# Antibody Fv variants against an RNA-binding S4 domain-containing protein

The target is an RNA-binding S4 domain-containing protein from Alphaproteobacteria.

Target sequence: MRIDRYLHCIRLIKSRTQAQALIEEGRTRIDGKRVEKVSEPVRVGSTIALPLRGEVRVLRVLALPTRRGPAPEARACYEELPESRPVDGTERPQ

Starting Fv, with the heavy (HC) and light (LC) chains each numbered sequentially: VH: EVQLVQSGAEVKKPGSSVKVSCKASGGTFNRYGISWVRQAPGQGLEWMGGINLRYGTTNYAQKFQGRVTITADESTSTAYMELSSLRSEDTAVYYCARTPISMGFTPSKVDSWGQGTLVTVSS VL: NFMLTQPHSVSESPGKTVTISCTRSSGSTGVFNVYWYQQRPGSAPTTVIYRLNERASGVPDRFSGSIDSSSNSASLTISGLKTEDEADYYCQSIDFSRDTWVFGGGTKLTVL

A model of the two together, with the target as the first chain:
Amino acid sequence: MRIDRYLHCIRLIKSRTQAQALIEEGRTRIDGKRVEKVSEPVRVGSTIALPLRGEVRVLRVLALPTRRGPAPEARACYEELPESRPVDGTERPQ
Amino acid sequence: EVQLVQSGAEVKKPGSSVKVSCKASGGTFNRYGISWVRQAPGQGLEWMGGINLRYGTTNYAQKFQGRVTITADESTSTAYMELSSLRSEDTAVYYCARTPISMGFTPSKVDSWGQGTLVTVSS
Amino acid sequence: NFMLTQPHSVSESPGKTVTISCTRSSGSTGVFNVYWYQQRPGSAPTTVIYRLNERASGVPDRFSGSIDSSSNSASLTISGLKTEDEADYYCQSIDFSRDTWVFGGGTKLTVL
Repeated sequence: MRIDRYLHCIRLIKSRTQAQALIEEGRTRIDGKRVEKVSEPVRVGSTIALPLRGEVRVLRVLALPTRRGPAPEARACYEELPESRPVDGTERPQ
Repeated sequence: EVQLVQSGAEVKKPGSSVKVSCKASGGTFNRYGISWVRQAPGQGLEWMGGINLRYGTTNYAQKFQGRVTITADESTSTAYMELSSLRSEDTAVYYCARTPISMGFTPSKVDSWGQGTLVTVSS
Repeated sequence: NFMLTQPHSVSESPGKTVTISCTRSSGSTGVFNVYWYQQRPGSAPTTVIYRLNERASGVPDRFSGSIDSSSNSASLTISGLKTEDEADYYCQSIDFSRDTWVFGGGTKLTVL
């Protein structure tokens, strides 16, 4: 599923045009790799790092929605992870 | 690795309140959620409620709405669960559980469990 | 708003494979996310499997999970059973309409 459509369907971004603009800023990552195309595929189990409103939000993809549905349906499609490093028993101080 | 250390066992009388603490060591406190789960003797796990530590939002199971209050103190990295109007059926082990932060709803995954706190309610 | 149903108990011999089912109430719709916890007698629960068949740190690869949202079903599978696997196992899901957790009733696994 295209990342621009995914971000819109899970209700993190209000429009597909805004999702495309955000991706084109070049600061979005999938599984640690910079996303260069708005059409970059997202898969179940992918980790997305998304800069949004001055924060980096880290998401785990749990499901690919077929539509932009109501908020509960969207929330079931992803899980938000802690930002600064993988959980391995050591976490970076703020 | 994060550790959740809970306060010690308590014996309470019916009609009183109990406040159990859950101190998180290691990691950034305000990037997680804390849920409270209890287990009566010989029974299964029962979710009571939780708090999103990033936004301070709480949510409670309908069964406990009005009797449970979940709070947190970021400066001490400690979450609290207070249960009021105690009855004998509130005798249980109370667990805290840490989850990754969610956007305004409490958590989908537990990455650490507290050791449990036995609360005994007897006359 | 939904319930999760587990068998009360299952048993199997060491070295064999067991499957513990977790069924969401009929009529439930939407993505079915399931998490599995192990609880040994006298101990706190520990996370075994979360959501997409992801094992928690330190969990052997003989533990695996599966989910079928269209049939409201999930399973925990333990292959190469060991006596140390004897425990209670709970499935858990989330009701995103209410932001609440729902636990199954638990399954006692006996390794004979």

All structures and effects on binding described here come from computational prediction, not from laboratory measurement.

## 1. LC Leu52Met/Glu54Trp

Both substitutions lie in CDR-L2 of the starting design, the first baseline, whose position on the target is too uncertain to assign contacts. The prediction is that the pair may render the binder less potent. The variant is not reliably placed either, and the effects of the flexible methionine and the bulky tryptophan cannot be separated.

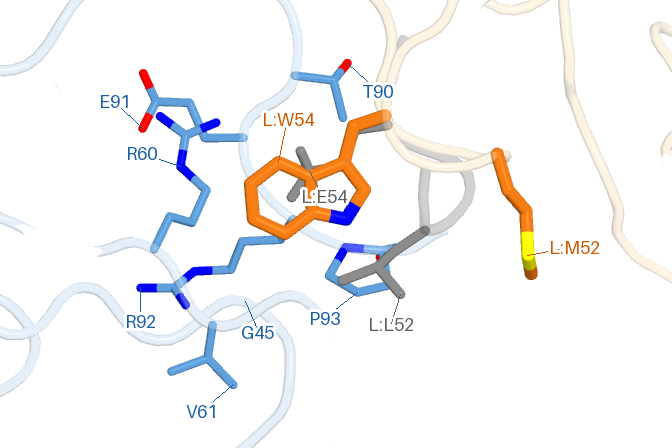
LC Leu52Met/Glu54Trp near target Gly45, Arg60 and Val61, with old side chains in gray, new ones in orange and target residues in blue. Here and below, any dashes link polar atoms that lie close in one sampled model; some don't hold up in repeat predictions, and the text doesn't count them.

## 2. LC Ser97Leu

Leucine replaces a small polar CDR-L3 residue with no known partner. As long as it is included, the binder is expected to underperform the baseline. No dependable binding mode emerges to explain why.

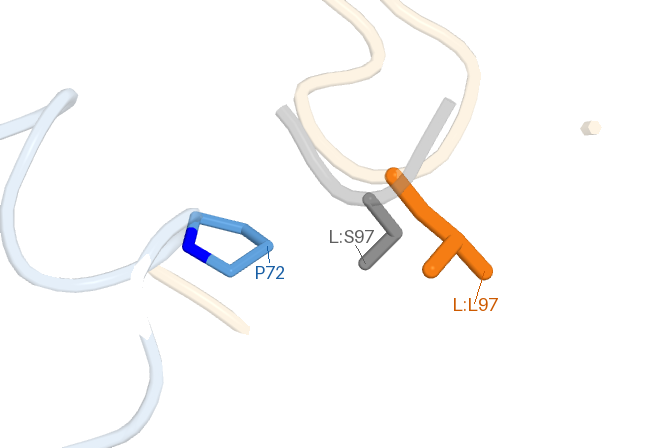
LC Ser97Leu with target Pro72.

## 3. HC Gly27Phe

This variant puts an aromatic ring on a CDR-H1 glycine whose contacts are undefined. Its predicted binding is judged worse than the baseline's. Replacing glycine restricts a loop's backbone, but the complex remains too uncertain to show whether that matters here.

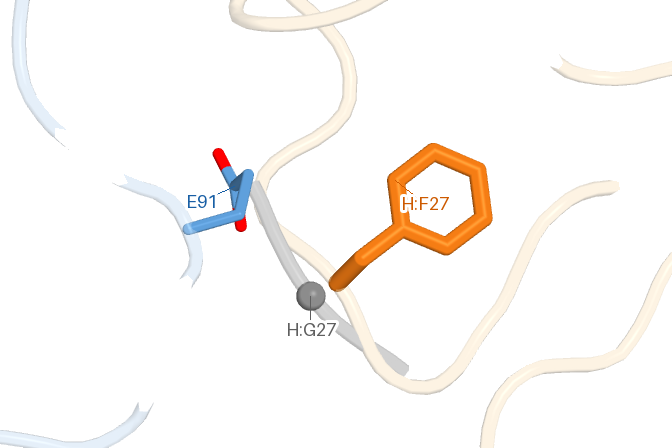
HC Gly27Phe with target Glu91, the old binder superimposed on the new pose.

## 4. LC Asn33Trp/Phe96Trp

Tryptophans replace an amide in CDR-L1 and a phenyl ring in CDR-L3, neither with assignable contacts. Under this variant, interaction with the target is predicted to be disfavoured. The added bulk yields no settled orientation, and neither substitution can be singled out.

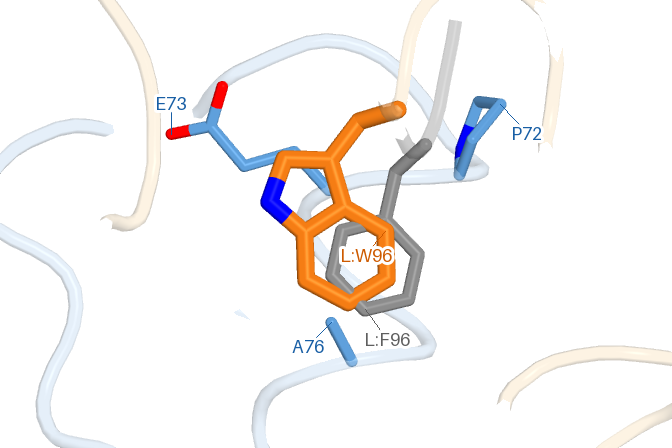
LC Phe96Trp with target Pro72, Glu73 and Ala76, the old binder superimposed on the new pose.

## 5. HC Arg31Leu/LC Leu52Asn

CDR-H1 loses a positive charge and CDR-L2 trades a hydrophobic side chain for an amide, at positions with unresolved partners. As modelled, the combination may make the binder less potent than the baseline. There are no trustworthy contacts from which to infer a cause.

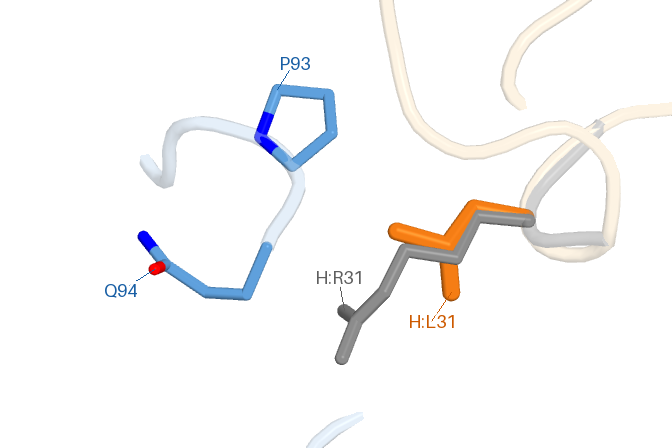
HC Arg31Leu with target Pro93 and Gln94, the old binder overlaid on the new pose.

## 6. HC Ile101Ser

A CDR-H3 isoleucine with no established contacts becomes a small, polar serine. With this substitution, the binder is expected to fall short of the baseline. Its placement stays ambiguous, leaving the loss unexplained.

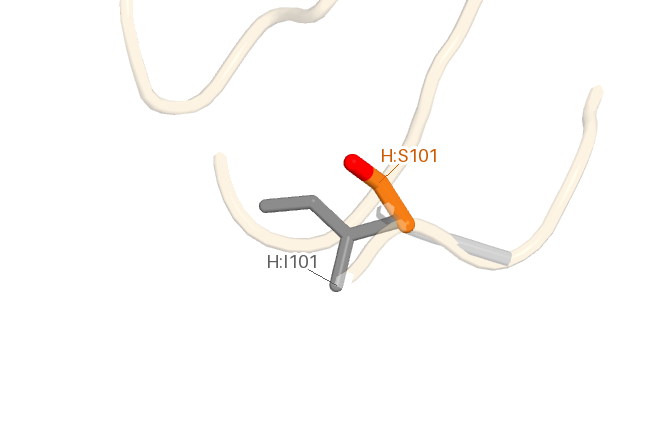
HC Ile101Ser, the old binder overlaid on the new pose, with no target residue near enough to draw.

## 7. HC Phe105Gln/LC Glu54Trp

This variant removes an aromatic ring from CDR-H3 and puts one in place of a CDR-L2 acid; what the old residues touch is unclear. Its computed binding is judged worse. Both variants containing LC Trp54 thus fare poorly, but neither isolates it or gives a reliable structure.

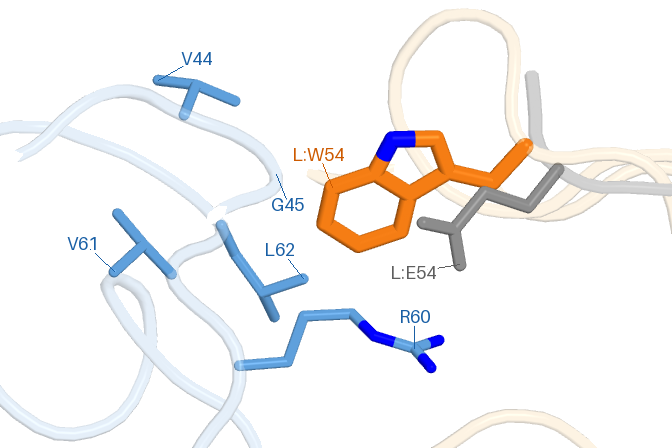
LC Glu54Trp with target Val44, Gly45, Arg60, Val61 and Leu62.

## 8. LC Phe96Trp

The CDR-L3 phenylalanine, still without defined partners, is now enlarged on its own. Interaction with the target is predicted to be disfavoured. This half of variant 4 therefore carries a cost by itself, though the uncertain complex offers no reason. The starting design remains the baseline.

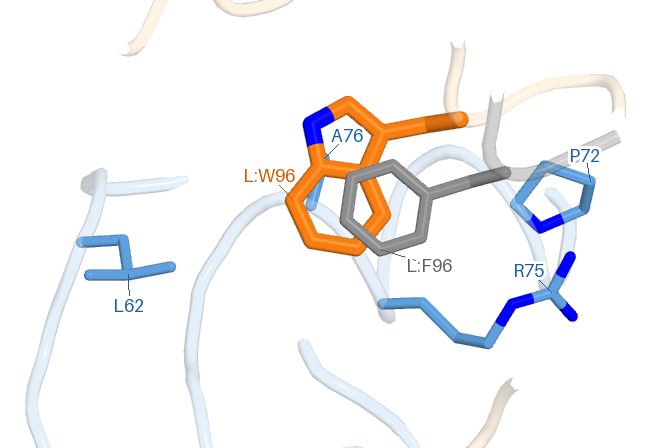
LC Phe96Trp with target Leu62, Pro72, Arg75 and Ala76.

## 9. HC Met103Ser/Lys109Arg

Two CDR-H3 residues with undetermined contacts change: methionine shortens to serine, and lysine becomes arginine, keeping its charge. The prediction is that they may render the binder more potent, and both are carried forward.

The Fv now adopts a defined pose. HC Ser103 packs against and hydrogen-bonds to target Tyr78, and makes a backbone hydrogen bond to target Glu80. HC Arg109 lies against target Glu79 in a salt bridge. A compact hydroxyl and a broad guanidinium group plausibly suit this polar strand, but the gain cannot be assigned to either alone.

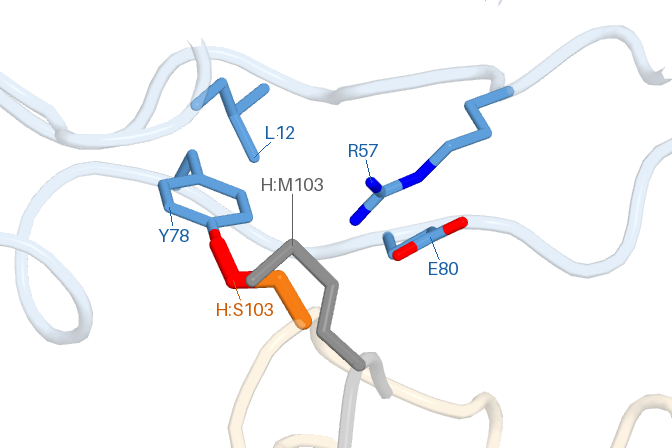
HC Met103Ser with target Leu12, Arg57, Tyr78 and Glu80.

## 10. LC Phe96Trp

In the new baseline, LC Phe96 rests on the helical target residues Pro72, Arg75 and Ala76, with a backbone hydrogen bond to Arg75. With tryptophan in its place, the binder is expected to underperform. The pose becomes uncertain again, suggesting that the fused ring is too large for this patch.

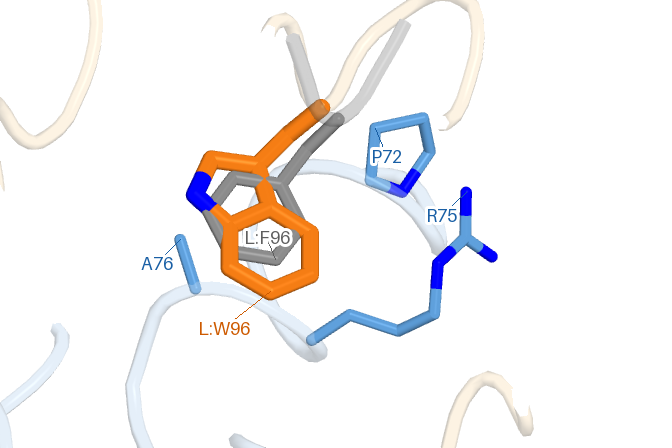
LC Phe96Trp with target Pro72, Arg75 and Ala76.

## 11. HC Ile101Lys/LC Asn33Ile

HC Ile101 only grazes target Glu80, while LC Asn33 hydrogen-bonds to the backbone of target Ala76. Predicted binding for the double variant is judged worse, and it has no well-defined placement. Isoleucine cannot reproduce the amide's hydrogen bond, which may contribute, although the new CDR-H3 charge could also be responsible.

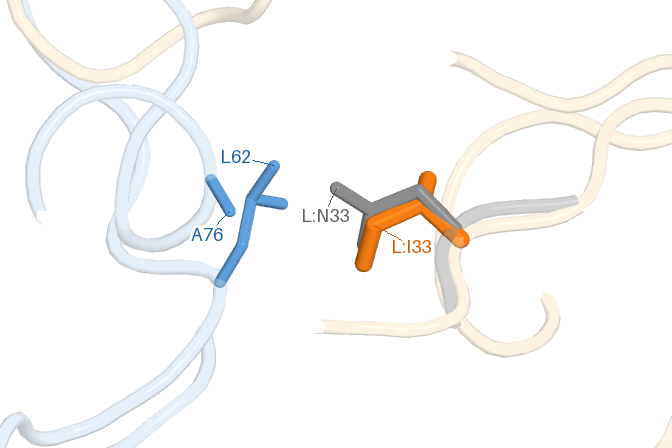
LC Asn33Ile with target Leu62 and Ala76, the variant superimposed on the earlier design's pose.

## 12. LC Arg51Ile

LC Arg51 in CDR-L2 lies against target Leu62 and hydrogen-bonds to its backbone. With isoleucine here, interaction is predicted to be strongly favoured, and the variant becomes the baseline.

LC Ile51 keeps the contact with Leu62 and makes a backbone hydrogen bond to target Arg60. A compact hydrophobic side chain probably matches the leucine better than a long, charged one that is costly to shield from water. The gain comes even though HC Arg109 now sits near the like charge of target Arg60.

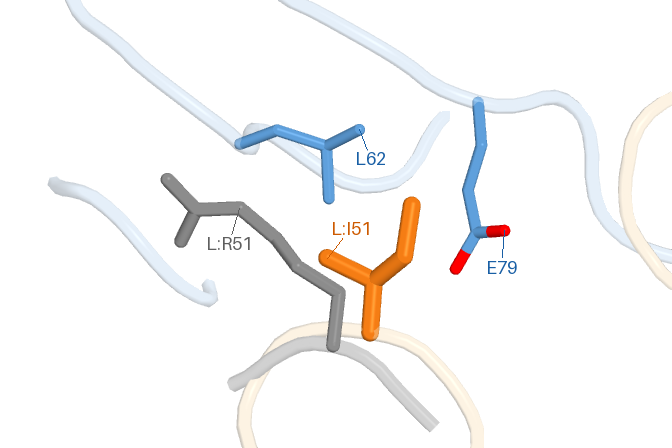
LC Arg51Ile with target Leu62 and Glu79.

## 13. LC Ile51Glu

Glutamate replaces the isoleucine that contacts target Leu62 and Arg60. As modelled, this may render the binder far less potent, so isoleucine stays. The variant can no longer be placed with confidence. Since both charged residues trail isoleucine by a wide margin, the position appears to need nonpolar packing.

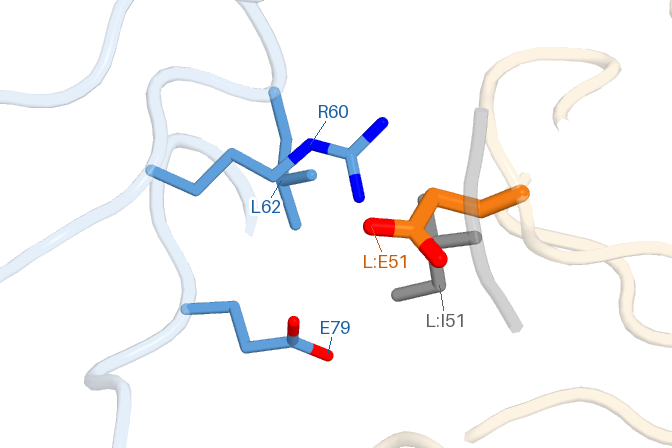
LC Ile51Glu with target Arg60, Leu62 and Glu79.

## 14. LC Phe96Tyr

This substitution adds a hydroxyl to the ring that sits on target Pro72, Arg75 and Ala76. As long as it is included, the binder is expected to outbind the baseline, and it is carried forward.

LC Tyr96 preserves the packing and shows a backbone hydrogen bond to target Arg75, which phenylalanine makes in the variant 9 design but lacks in variant 12. Tyrosine may seat the loop better without tryptophan's bulk. No specific partner is evident for the hydroxyl itself.

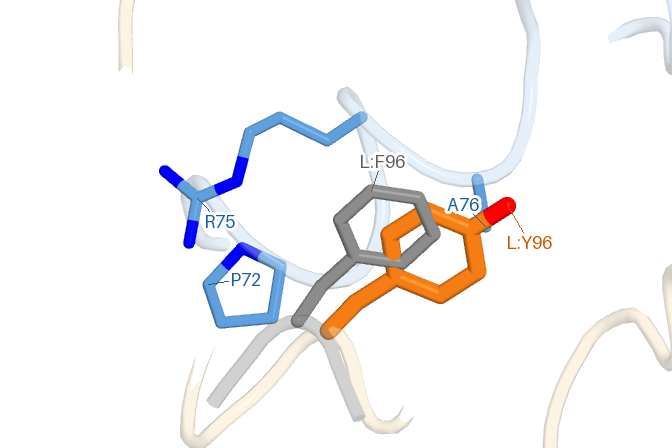
LC Phe96Tyr with target Pro72, Arg75 and Ala76.

## 15. LC Val31Ser

LC Val31 in CDR-L1 leans on target Ala63. The serine variant's computed binding is judged about equivalent, and valine is retained. LC Ser31 only brushes target Ala63 and Ala76, and the backbone hydrogen bond from LC Ile51 to target Arg60 disappears. Neither that bond nor the valine's packing seems to contribute much.

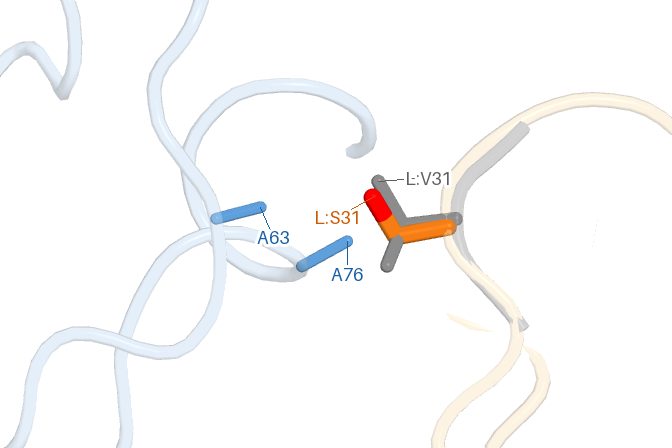
LC Val31Ser with target Ala63 and Ala76.

## 16. LC Asn33Val

Valine replaces the CDR-L1 amide that hydrogen-bonds to the backbone of target Ala76. Interaction is predicted to be strongly disfavoured, so asparagine stays.

LC Val33 makes only marginal contact with target Leu62. Target Arg60 loses its hydrogen bond with LC Ile51 and its packing with LC Glu54, while HC Thr106 gains contact with target Arg75. These scattered changes suggest that the asparagine's hydrogen bond helps hold the light chain in register.

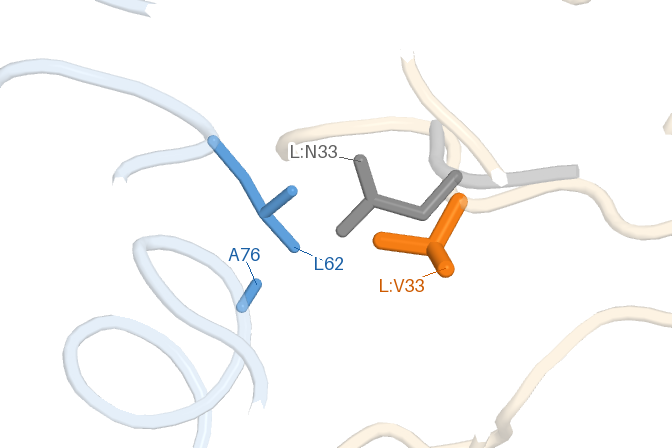
LC Asn33Val with target Leu62 and Ala76.

## 17. HC Arg109Tyr/LC Leu52Asn

HC Arg109 forms a salt bridge with target Glu79, touches Leu81 and lies near Arg60; LC Leu52 covers target Val44, Arg60 and Leu62. The prediction is that replacing both may render the binder far less potent, and neither substitution is kept.

HC Tyr109 rests against target Glu79 without pairing with its charge, and LC Asn52 has no persistent contact. LC Ile51 also loses its bond to target Arg60. New packing and a hydrogen bond between HC Ser108 and target Glu79 do not compensate. The lost salt bridge, the lost hydrophobic cover or both could explain the decline.

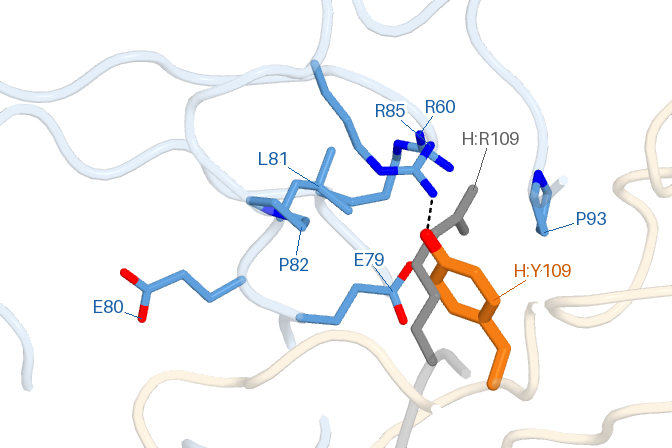
HC Arg109Tyr with target Arg60, Glu79, Glu80, Leu81 and Pro82.

## 18. LC Glu54Arg

This substitution reverses the charge of a CDR-L2 residue that lies against target Arg60 in a salt bridge. With it, the binder is expected to underperform the baseline, so glutamate is retained.

LC Arg54 still touches Arg60, but now brings two positive charges together. Repulsion is the likely cause, and it may shift neighbouring residues: HC Arg109 leaves target Leu81, and LC Tyr35 and LC Ile51 lose their hydrogen bonds to target Glu79 and Arg60, respectively.

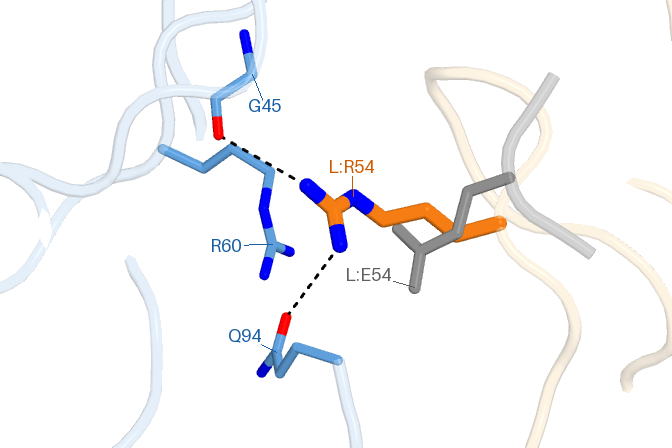
LC Glu54Arg with target Gly45, Arg60 and Gln94.

## Final design and target preferences

The best design is variant 14, which carries HC Met103Ser/Lys109Arg and LC Arg51Ile/Phe96Tyr. It is predicted to bind far better than the starting design, and its interface is modelled with moderate confidence.

Final sequence: VH: EVQLVQSGAEVKKPGSSVKVSCKASGGTFNRYGISWVRQAPGQGLEWMGGINLRYGTTNYAQKFQGRVTITADESTSTAYMELSSLRSEDTAVYYCARTPISSGFTPSRVDSWGQGTLVTVSS VL: NFMLTQPHSVSESPGKTVTISCTRSSGSTGVFNVYWYQQRPGSAPTTVIYILNERASGVPDRFSGSIDSSSNSASLTISGLKTEDEADYYCQSIDYSRDTWVFGGGTKLTVL

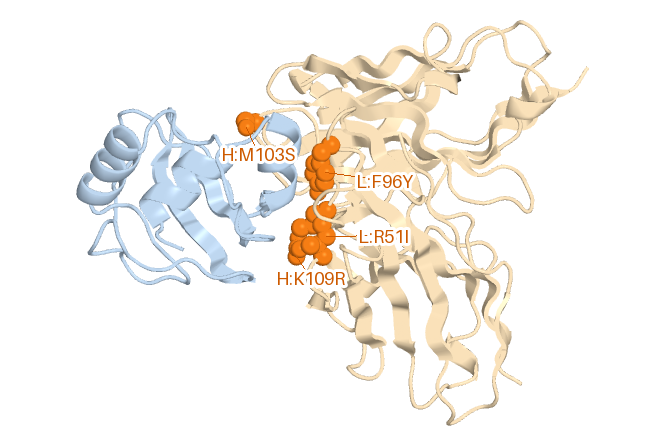
The whole final complex, with the target in pale blue, the binder in pale orange and side chains that differ from the start as orange spheres.

The predictions favour aliphatic side chains at LC 51 and, less certainly, LC 52, covering the patch around target Leu62, with an acid at LC 54 to pair with target Arg60. On the target helix, they favour a single aromatic ring at LC 96, preferably tyrosine, and asparagine at LC 33 to bond to the Ala76 backbone. LC 31 accepts either valine or serine.

In CDR-H3, HC Ser103 and Arg109 are favoured as a pair, although only the arginine is among the final design's contacts, engaging target Glu79 alongside LC Tyr35. HC Pro100 against target Leu81 and Pro82, and a salt bridge from HC Arg54 to target Glu55, complete the interface; these two positions and LC Tyr35 are untested.

The predictions argue against either charge at LC 51, a positive charge at LC 54, tryptophan at LC 96, hydrophobic replacements for LC Asn33, and giving up HC Arg109 and LC Leu52 together.